User: The target is an endospore appendages core domain-containing protein from Halobacillus yeomjeoni, possibly just one domain. The binder is an antibody Fv. Where does it sit?

Target: MSSCSANGSSDICGNFRLPCNSGLIDIFNIVGNKKKATGSITIFFDTGCSDHLQIVIEDSKNCQLVFTVNEGSTRTLVVDDFVKIQLSCPHCSNLKPCVGKYCLDYKLKAIKKEYYY

Starting binder: VH: DVQLQESGPSLVKPSQTLSLTCSVTGDSIKNFYVSWIRKFPGNRLEYMGYVDQNGRANYNPSLKSRISITRDTSKNQYYLDLNSVTTEDTATYYCANYFLVYWGQGTLVTVSA VL: DIVLTQSPATLSVTPGNSVSLSCRASQSIDSLLHWYQQKSHESPRLLIKYASTLDSGIPSRFRGRGRGTRFRLSINSVETEDFGMYFCQQSGKLPLTFGGGTKLEIK

In silico complex, binder last:
């Protein structure tokens, strides 16, 4: 029986409960510097102290882009290169924690390094 | 509520390292995300970077080779080190939370021989 | 980096009149644009977050609007405590960047 090689496919789902005015809370992180992910990132923001939940996606080159999800809404982002996904619950006027759910559907790929001399 | 206070020397010589401390009060045990921002003469603001709750820093690429932002959670203190300073690093330095809602008073650092 | 261009650089106004300040982003940042006031010898103070939401305790004479690349801050019936610098700041892409500021001064 021959083995299949290469990039695995993974589904990961979870809940989040973020303190209001929290900094960035990791929901996905590839440890090390040899792999990156490609796939879909789905975030459901149920309720919280802010109208907007922030999503920060870091790629394999440490570039960080920020997206938002409105309260009561779901957003799906299809991302070609991510190594870290963080959520934050920006402060408004109350202390209600930001709660919701997330699902990731992704594959891992090797990172090709570039060097300048 | 949260209060931030910068401290450190007000005068640093060229080629030395500028080292500042941000002390955070009103959250005695929590890890607190801290950003550093500086304001140059002429009112230009530059975001320098932040350190997260796990001690991982993210730096403005313009400073990446010279900057270090670290923390000591047992003391609720956050540190900025900027290496190899020149007179162009003269600025008022602020610490703030990640969302830039709570700011310290700012501390003027002059780089001069 | 995302460049924020503020105009005008200086705005002279008699108290009681209304003003509007402009901030233009070099690429779309959706609504991730925030406005700060900074008076002499003070730290920046958040006024407007997410383009149009007043921060807690900010007077209703301040109003923000915009999406994408064009944003405005309006002050209806300027009061004497409103004079100072105004900066826009984007959080759509790191590093965070600020506009060059608009100085609001008494005419």
């Amino acid at each position: 029986m021959s083995s299949c090689s290469a990039n695995g496919s993974s589904d990961i789902c979870g809940n989040f409960r973020l303190p209001c005015n929290s900094g960035l809370i990791d929901i996905f992180n590839i440890v090390g510097n040899k792999k990156k992910a490609t796939g879909s990132i789905t975030i459901f923001f149920d309720t919280g102290c802010s109208d907007h939940l922030q999503i920060v996606i870091e790629d394999s080159k440490n570039c960080q882009l920020v997206f938002t999800v409105n309260e009561g809404s779901t957003r799906t982002l299809v991302v070609d290169d991510f190594v870290k996904i963080q959520l934050s619950c920006p402060h408004c006027s109350n202390l209600k924690p930001c709660v919701g759910k997330y699902c990731l559907d992704y594959k891992l790929k090797a990172i090709k390094k570039e060097y300048y001399y | 509520d949260v209060q931030l206070q910068e401290s450190g020397p007000s005068l640093v010589k060229p080629s030395q390292t500028l080292s500042l401390t941000c002390s955070v009060t009103g959250d005695s045990i929590k890890n607190f995300y801290v950003s550093w921002i500086r304001k140059f003469p002429g009112n230009r603001l530059e975001y320098m970077g932040y350190v997260d709750q796990n001690g991982r820093a993210n730096y403005n690429p313009s400073l990446k080779s010279r900057i270090s932002i670290t923390r000591d959670t047992s003391k609720n203190q956050y540190y900025l080190d900027l290496n190899s300073v020149t007179t162009e690093d003269t600025a008022t330095y602020y610490c703030a939370n990640y969302f830039l809602v709570y700011w310290g008073q700012g501390t003027l650092v002059t780089v001069s021989a | 980096d995302i460049v924020l261009t503020q105009s005008p650089a200086t705005l002279s106004v008699t108290p009681g009149n209304s003003v509007s300040l402009s901030c233009r982003a070099s690429q779309s940042i959706d609504s991730l644009l925030h406005w700060y006031q900074q008076k002499s010898h003070e730290s920046p103070r958040l006024l407007i977050k997410y383009a149009s939401t007043l921060d807690s305790g900010i007077p209703s004479r301040f109003r923000g609007r915009g999406r994408g690349t064009r944003f405005r801050l309006s002050i209806n019936s300027v009061e004497t405590e409103d004079f100072g610098m105004y900066f826009c700041q984007q959080s759509g892409k790191l590093p965070l960047t600020f506009g060059g500021g608009t100085k609001l001064e008494i005419k």

Model: It is modelled against the target strands carrying Q54, Q64 to T68 and Q86, and the loops around L24 and P90. Numbering is sequential along each chain, and binder residues are marked VH or VL. All structures and substitution effects here are computed, not measured.

User: In the first trial, is VH N97Y + VL L32I harmful or helpful?

Model: Very harmful, by prediction. VH N97 only grazes target N21, while VL L32 rests against target V66 and T68. The variant cannot be placed reliably, and either added bulk or altered branching could be responsible.

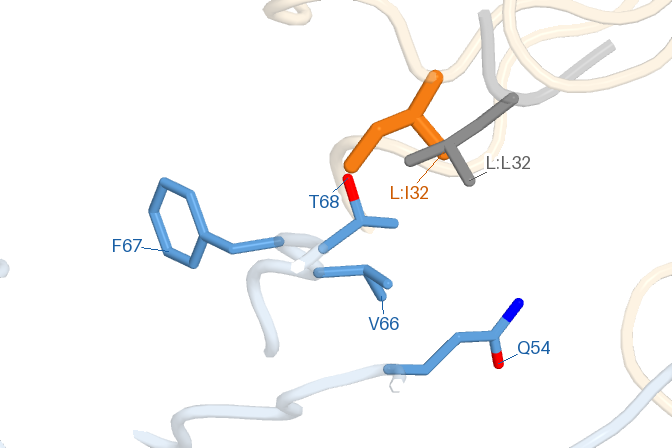
VL L32I near target V66 and T68, with the old side chain gray, the new one orange and target residues blue. Each close-up shows one of several predicted models, with close polar atoms joined by dashes; the text counts only contacts that most of the models share.

User: VH Y50R + VL L94A would impair recognition. True?

Model: True, predicted recognition suffers. VH Y50 lies against target L24 and hydrogen-bonds to Q64, which VL L94 also contacts. The new pose is uncertain, but arginine may replace that ring poorly.

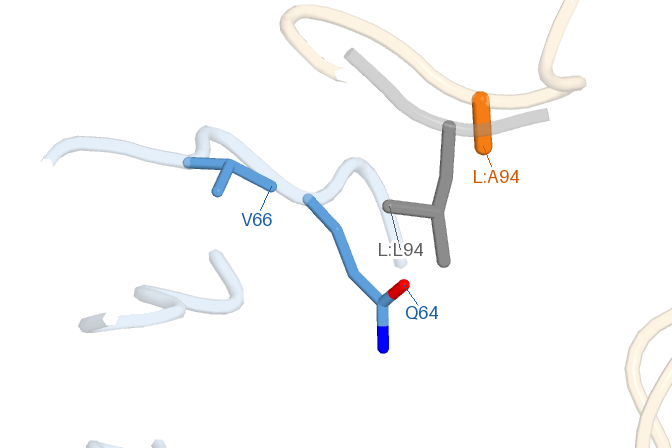
VL L94A near target Q64 and V66.

User: Is VH Y50L + VL K93R likely to strengthen binding?

Model: No, it probably weakens it. Leucine lacks the VH tyrosine's hydroxyl for target Q64, and arginine alters the side chain touching target L65. No dependable pose distinguishes these effects.

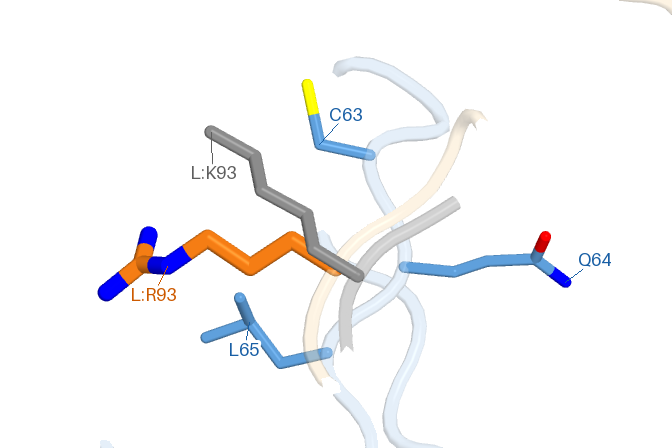
VL K93R near target C63 and L65.

User: With only VH F32M + VH Y33D changed, how would affinity compare?

Model: Predicted affinity is higher, making this the running best. VH D33 gives up tyrosine's packing against target L24 but keeps the G23 contact and the hydrogen bond to L24's backbone. VH Q53 now bonds to that backbone too, perhaps given room by the smaller residue. Neither residue at VH 32 makes lasting contact.

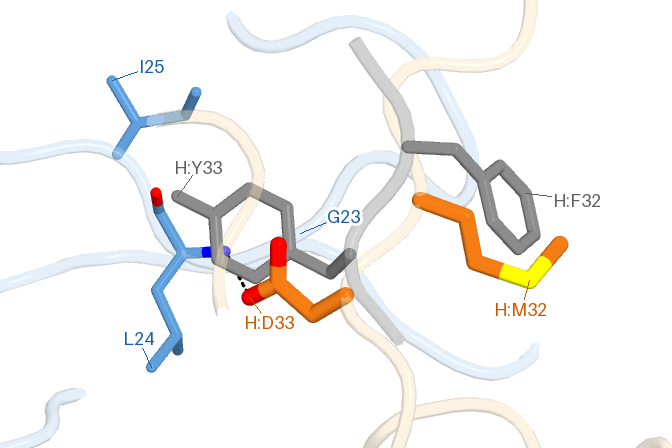
VH F32M + VH Y33D near target G23 and L24.

User: Does VH D52L + VL Y50T help or hurt?

Model: It hurts badly in the prediction. VH D52 only brushes target Q86, but VL Y50 touches target H52 and H91 and hydrogen-bonds to Q54 and H91. Threonine probably cannot span these, though the variant's placement is unresolved.

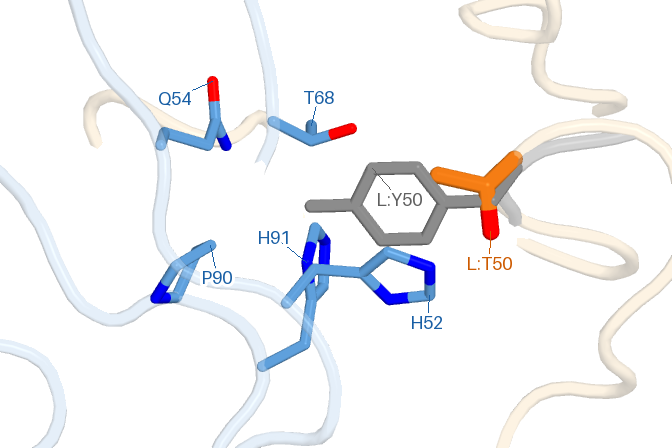
VL Y50T laid onto the earlier pose, near target H52, Q54 and H91.

User: Could VH D52S + VL K93R give a tighter hold?

Model: No, a much looser hold is expected, with no trustworthy pose. VH 52 loses its charge, and the VL lysine against target C63 and L65 gives way to a broader tip. These modest contacts do not explain so large a drop.

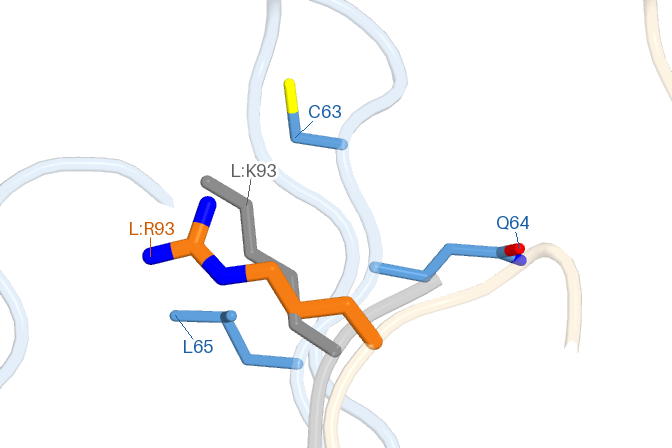
VL K93R near target C63, Q64 and L65.

User: Is VH D33Y + VH F99Q harmful or helpful?

Model: Strongly harmful in the model, which finds no settled pose. VH 33 reverts to tyrosine beside target G23 and L24, and VH 99 loses its ring against target Q54. The starting design accommodates that tyrosine, so suspicion falls more on the glutamine.

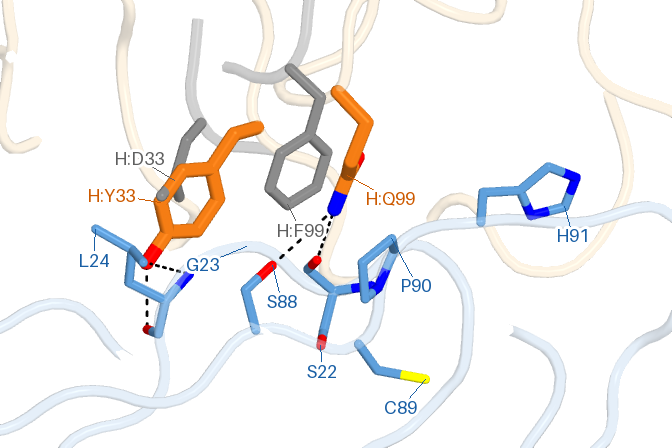
VH D33Y + VH F99Q near target G23, L24 and P90.

User: VH Y50I + VL G92P would impair recognition. True?

Model: True, predicted recognition falls sharply, leaving the pose uncertain. Isoleucine cannot make the VH tyrosine's hydrogen bond to target Q64. VL G92 pairs backbone to backbone with target V66, which proline, rigid and lacking an amide hydrogen, could disrupt.

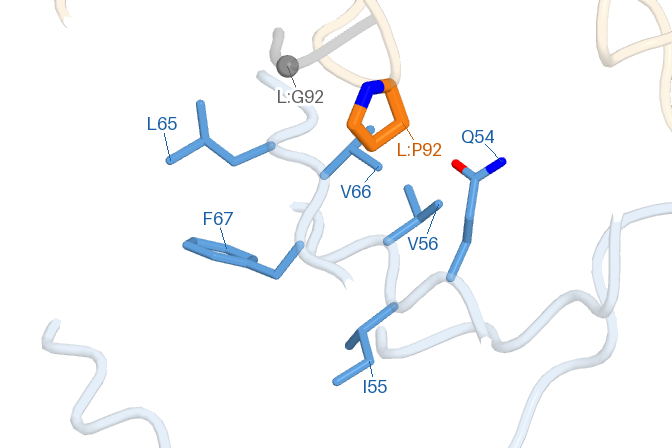
VL G92P laid onto the earlier pose, near target L65 and V66.

User: Is VL K49L + VL Y50T likely to strengthen binding?

Model: No, it probably weakens it greatly. Both original residues touch target H91, and the tyrosine also reaches H52 and Q54. Shortening both may strip this patch of support, though no reliable pose shows it.

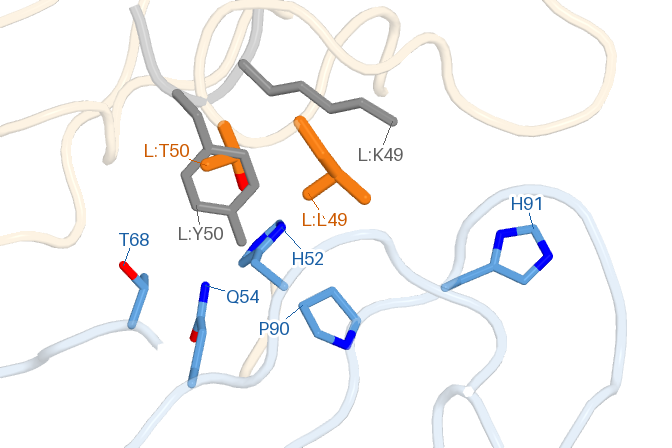
VL K49L + VL Y50T near target H52, Q54 and H91.

User: How would affinity compare with VL G92A + VL L96F?

Model: It is predicted to be higher, and both substitutions are carried forward. VL A92 preserves the backbone bond to target V66, and VH N31 gains one to target G23. VL 96 has no consistent target contact before or after, so any contribution is probably indirect.

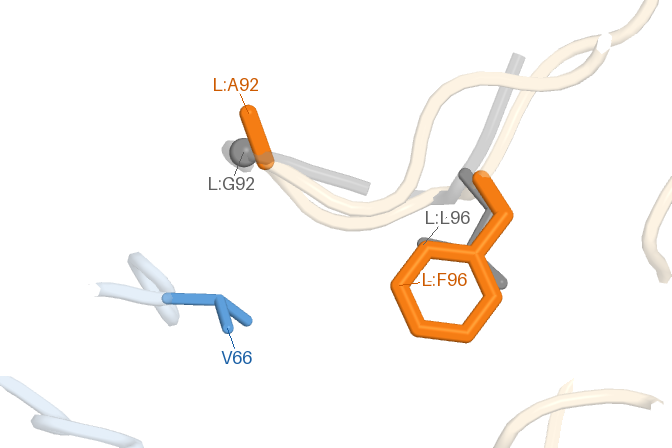
VL G92A + VL L96F near target V66.

User: Does VH Q53K + VH F99Y help or hurt?

Model: Neither, by prediction, so the running best stands. VH K53 adds a hydrogen bond to target S22's backbone. VH Y99 stays against target S88 and P90, bonding to S88 and the G23 and C89 backbones. Losses may offset this, including VH N31 and VH D33 contacts with target G23.

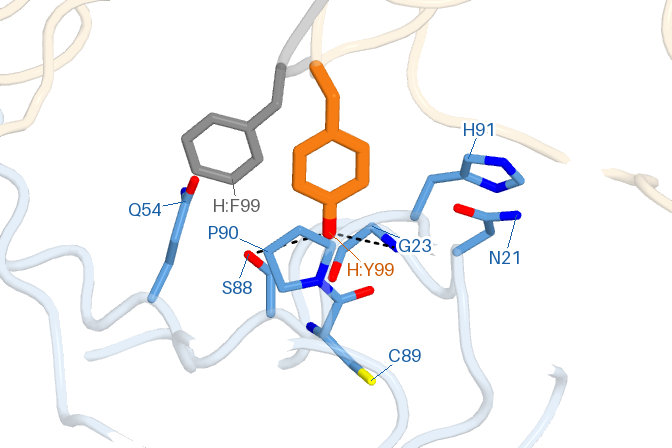
VH F99Y near target G23, S88, C89 and P90.

User: Could VL D30E + VL L94F give a tighter hold?

Model: Yes, the modelled hold tightens, giving a new running best. VL D30 has no steady partner, whereas the longer glutamate forms a salt bridge with target R75. VL F94 retains the backbone bond to target Q64. The bridge is a plausible cause, but other contacts shift too.

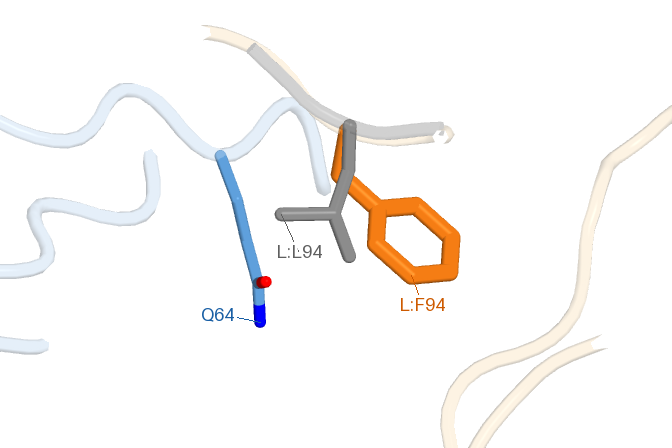
VL L94F near target Q64.

User: Is VH F99I + VL F94R harmful or helpful?

Model: Severely harmful, as computed, with no clear placement. VH F99 covers target Q54, S88, C89 and P90, which branched isoleucine may fit poorly. Arginine also adds charge where VL 94 meets target Q64.

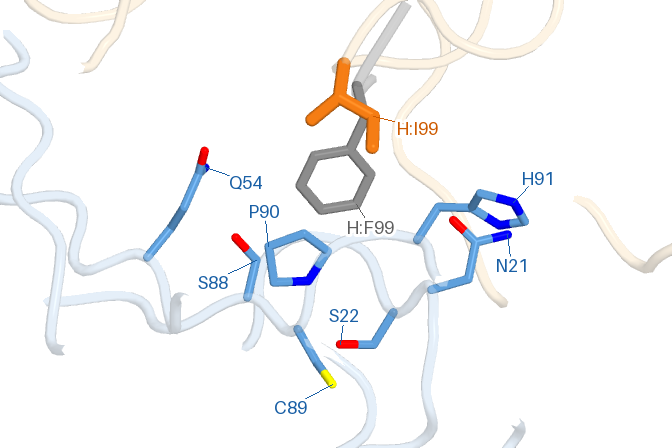
VH F99I laid onto the earlier pose, near target Q54, S88 and P90.

User: VH Y102H + VL F94G would impair recognition. True?

Model: Not true; predicted recognition stays steady, and the running best stands. VH 102 loses contact with target H91, while VH D52 gains a salt bridge to target K84. Even glycine at VL 94 keeps the bond to target Q64, suggesting that its backbone matters most.

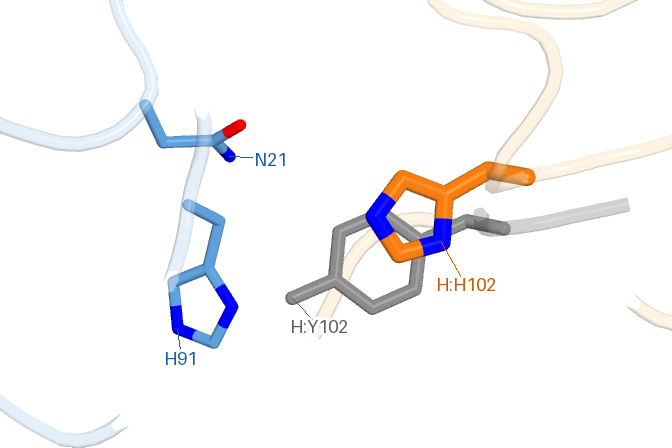
VH Y102H near target N21 and H91.

User: Is VH D52G + VL Y50L likely to strengthen binding?

Model: No, it probably weakens it substantially. VL L50 still touches target H52 but loses the T68 contact and Q54 hydrogen bond, suggesting that hydrophobicity alone is insufficient. VH G52 also loses the faint contact with target Q86.

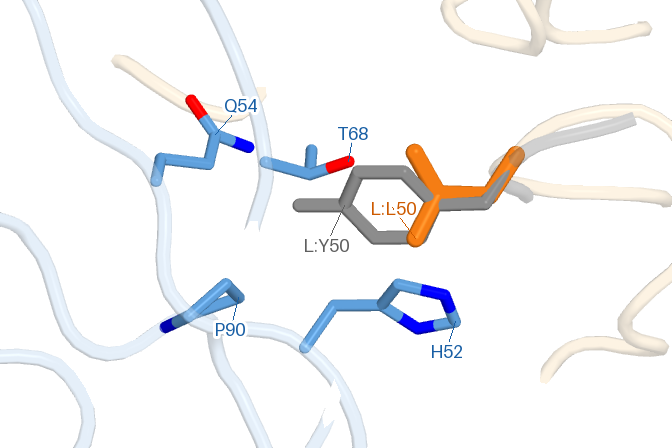
VL Y50L near target H52, Q54 and T68.

User: How would affinity compare with VH R56S + VH F99Y?

Model: Predicted affinity is comparable, so neither is kept. VH S56 gives up a salt bridge with target D26 but removes a like charge beside K84, effects that may cancel. VH Y99 again meets target S88 and P90, adding hydrogen bonds without net benefit for the pair.

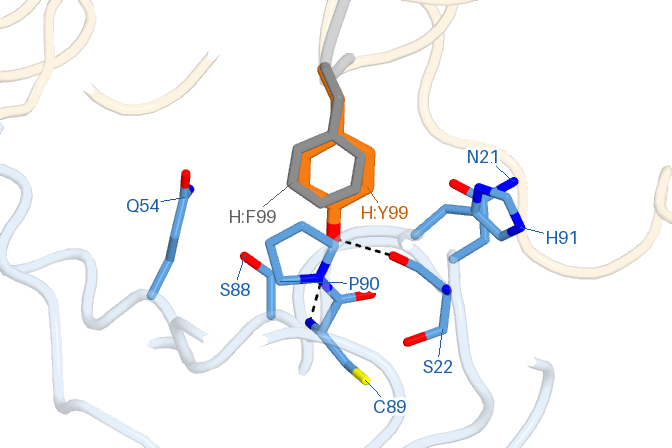
VH F99Y near target S22, S88, C89 and P90.

User: Does VH D52E + VH N58M help or hurt?

Model: It helps in the prediction and becomes the running best. VH E52 reaches further than aspartate, touching target L24 and hydrogen-bonding to Q86, despite nearing negative D26. VH M58 trades a hydrogen bond to target Q64 for packing. Either could drive the gain, which comes even as VH Y102 leaves target H91.

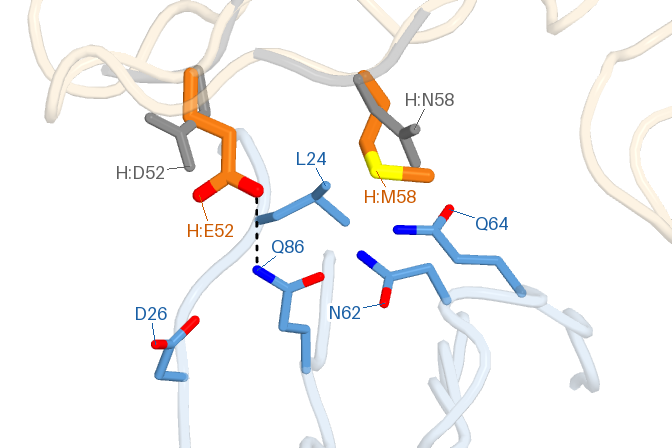
VH D52E + VH N58M near target L24, D26, Q64 and Q86.

User: Could VH M58Y + VL Y50N give a tighter hold?

Model: No, the computed hold is looser. VH Y58 adds hydrogen bonds to target E58 and K84, but VL N50 only skims target H52, losing Q54 and T68. That loss probably outweighs the gains.

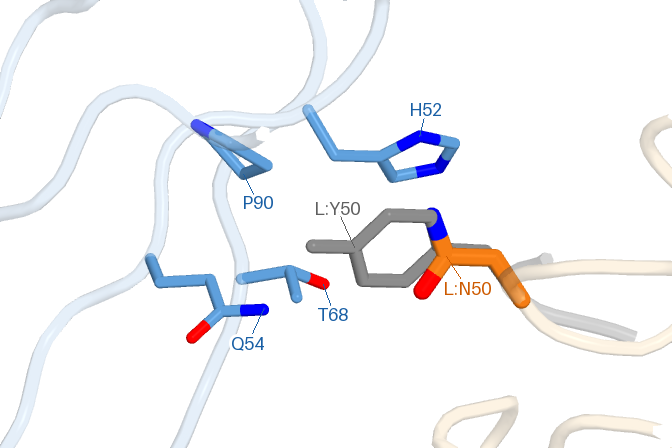
VL Y50N near target H52, Q54 and T68.

User: Which design is best overall?

Model: The one carrying VH F32M + VH Y33D + VH D52E + VH N58M + VL D30E + VL G92A + VL L94F + VL L96F. It is predicted to bind far better than the start, with a confidently modelled interface.

Final binder: VH: DVQLQESGPSLVKPSQTLSLTCSVTGDSIKNMDVSWIRKFPGNRLEYMGYVEQNGRAMYNPSLKSRISITRDTSKNQYYLDLNSVTTEDTATYYCANYFLVYWGQGTLVTVSA VL: DIVLTQSPATLSVTPGNSVSLSCRASQSIESLLHWYQQKSHESPRLLIKYASTLDSGIPSRFRGRGRGTRFRLSINSVETEDFGMYFCQQSAKFPFTFGGGTKLEIK

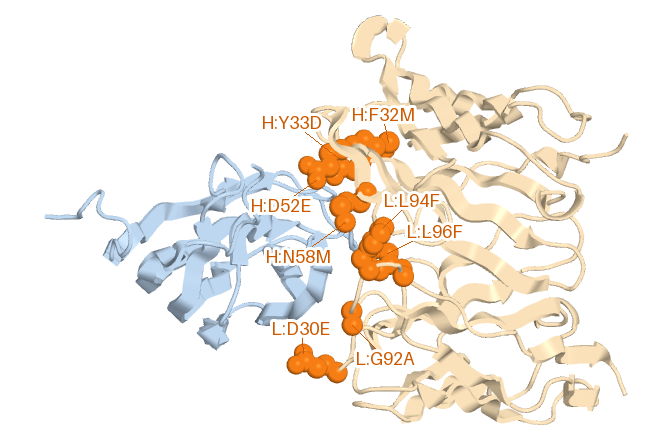
The final complex, with the target pale blue, the binder pale orange and side chains differing from the start as orange spheres.

User: What does this target want from a binder?

Model: The predictions favor aromatic anchors: VH Y50 against target L24 and Q64, VL Y50 across target H52, Q54 and T68, and phenylalanine or tyrosine at VH 99 against target S88 and P90. They also favor backbone pairing from VL 92 and VL 94 to target V66 and Q64, with a small residue at VL 92 and more latitude at VL 94.

Around these, the best design uses aspartate at VH 33 for target L24's backbone, glutamates at VH 52 and VL 30 to reach target Q86 and R75, and methionine at VH 58 against target Q64.

Substitutions always come in pairs here, so individual effects remain inferences. Still, the predictions argue against nonaromatic replacements for the anchors, removing the acid at VH 52, proline at VL 92, and arginine at VL 93 or VL 94.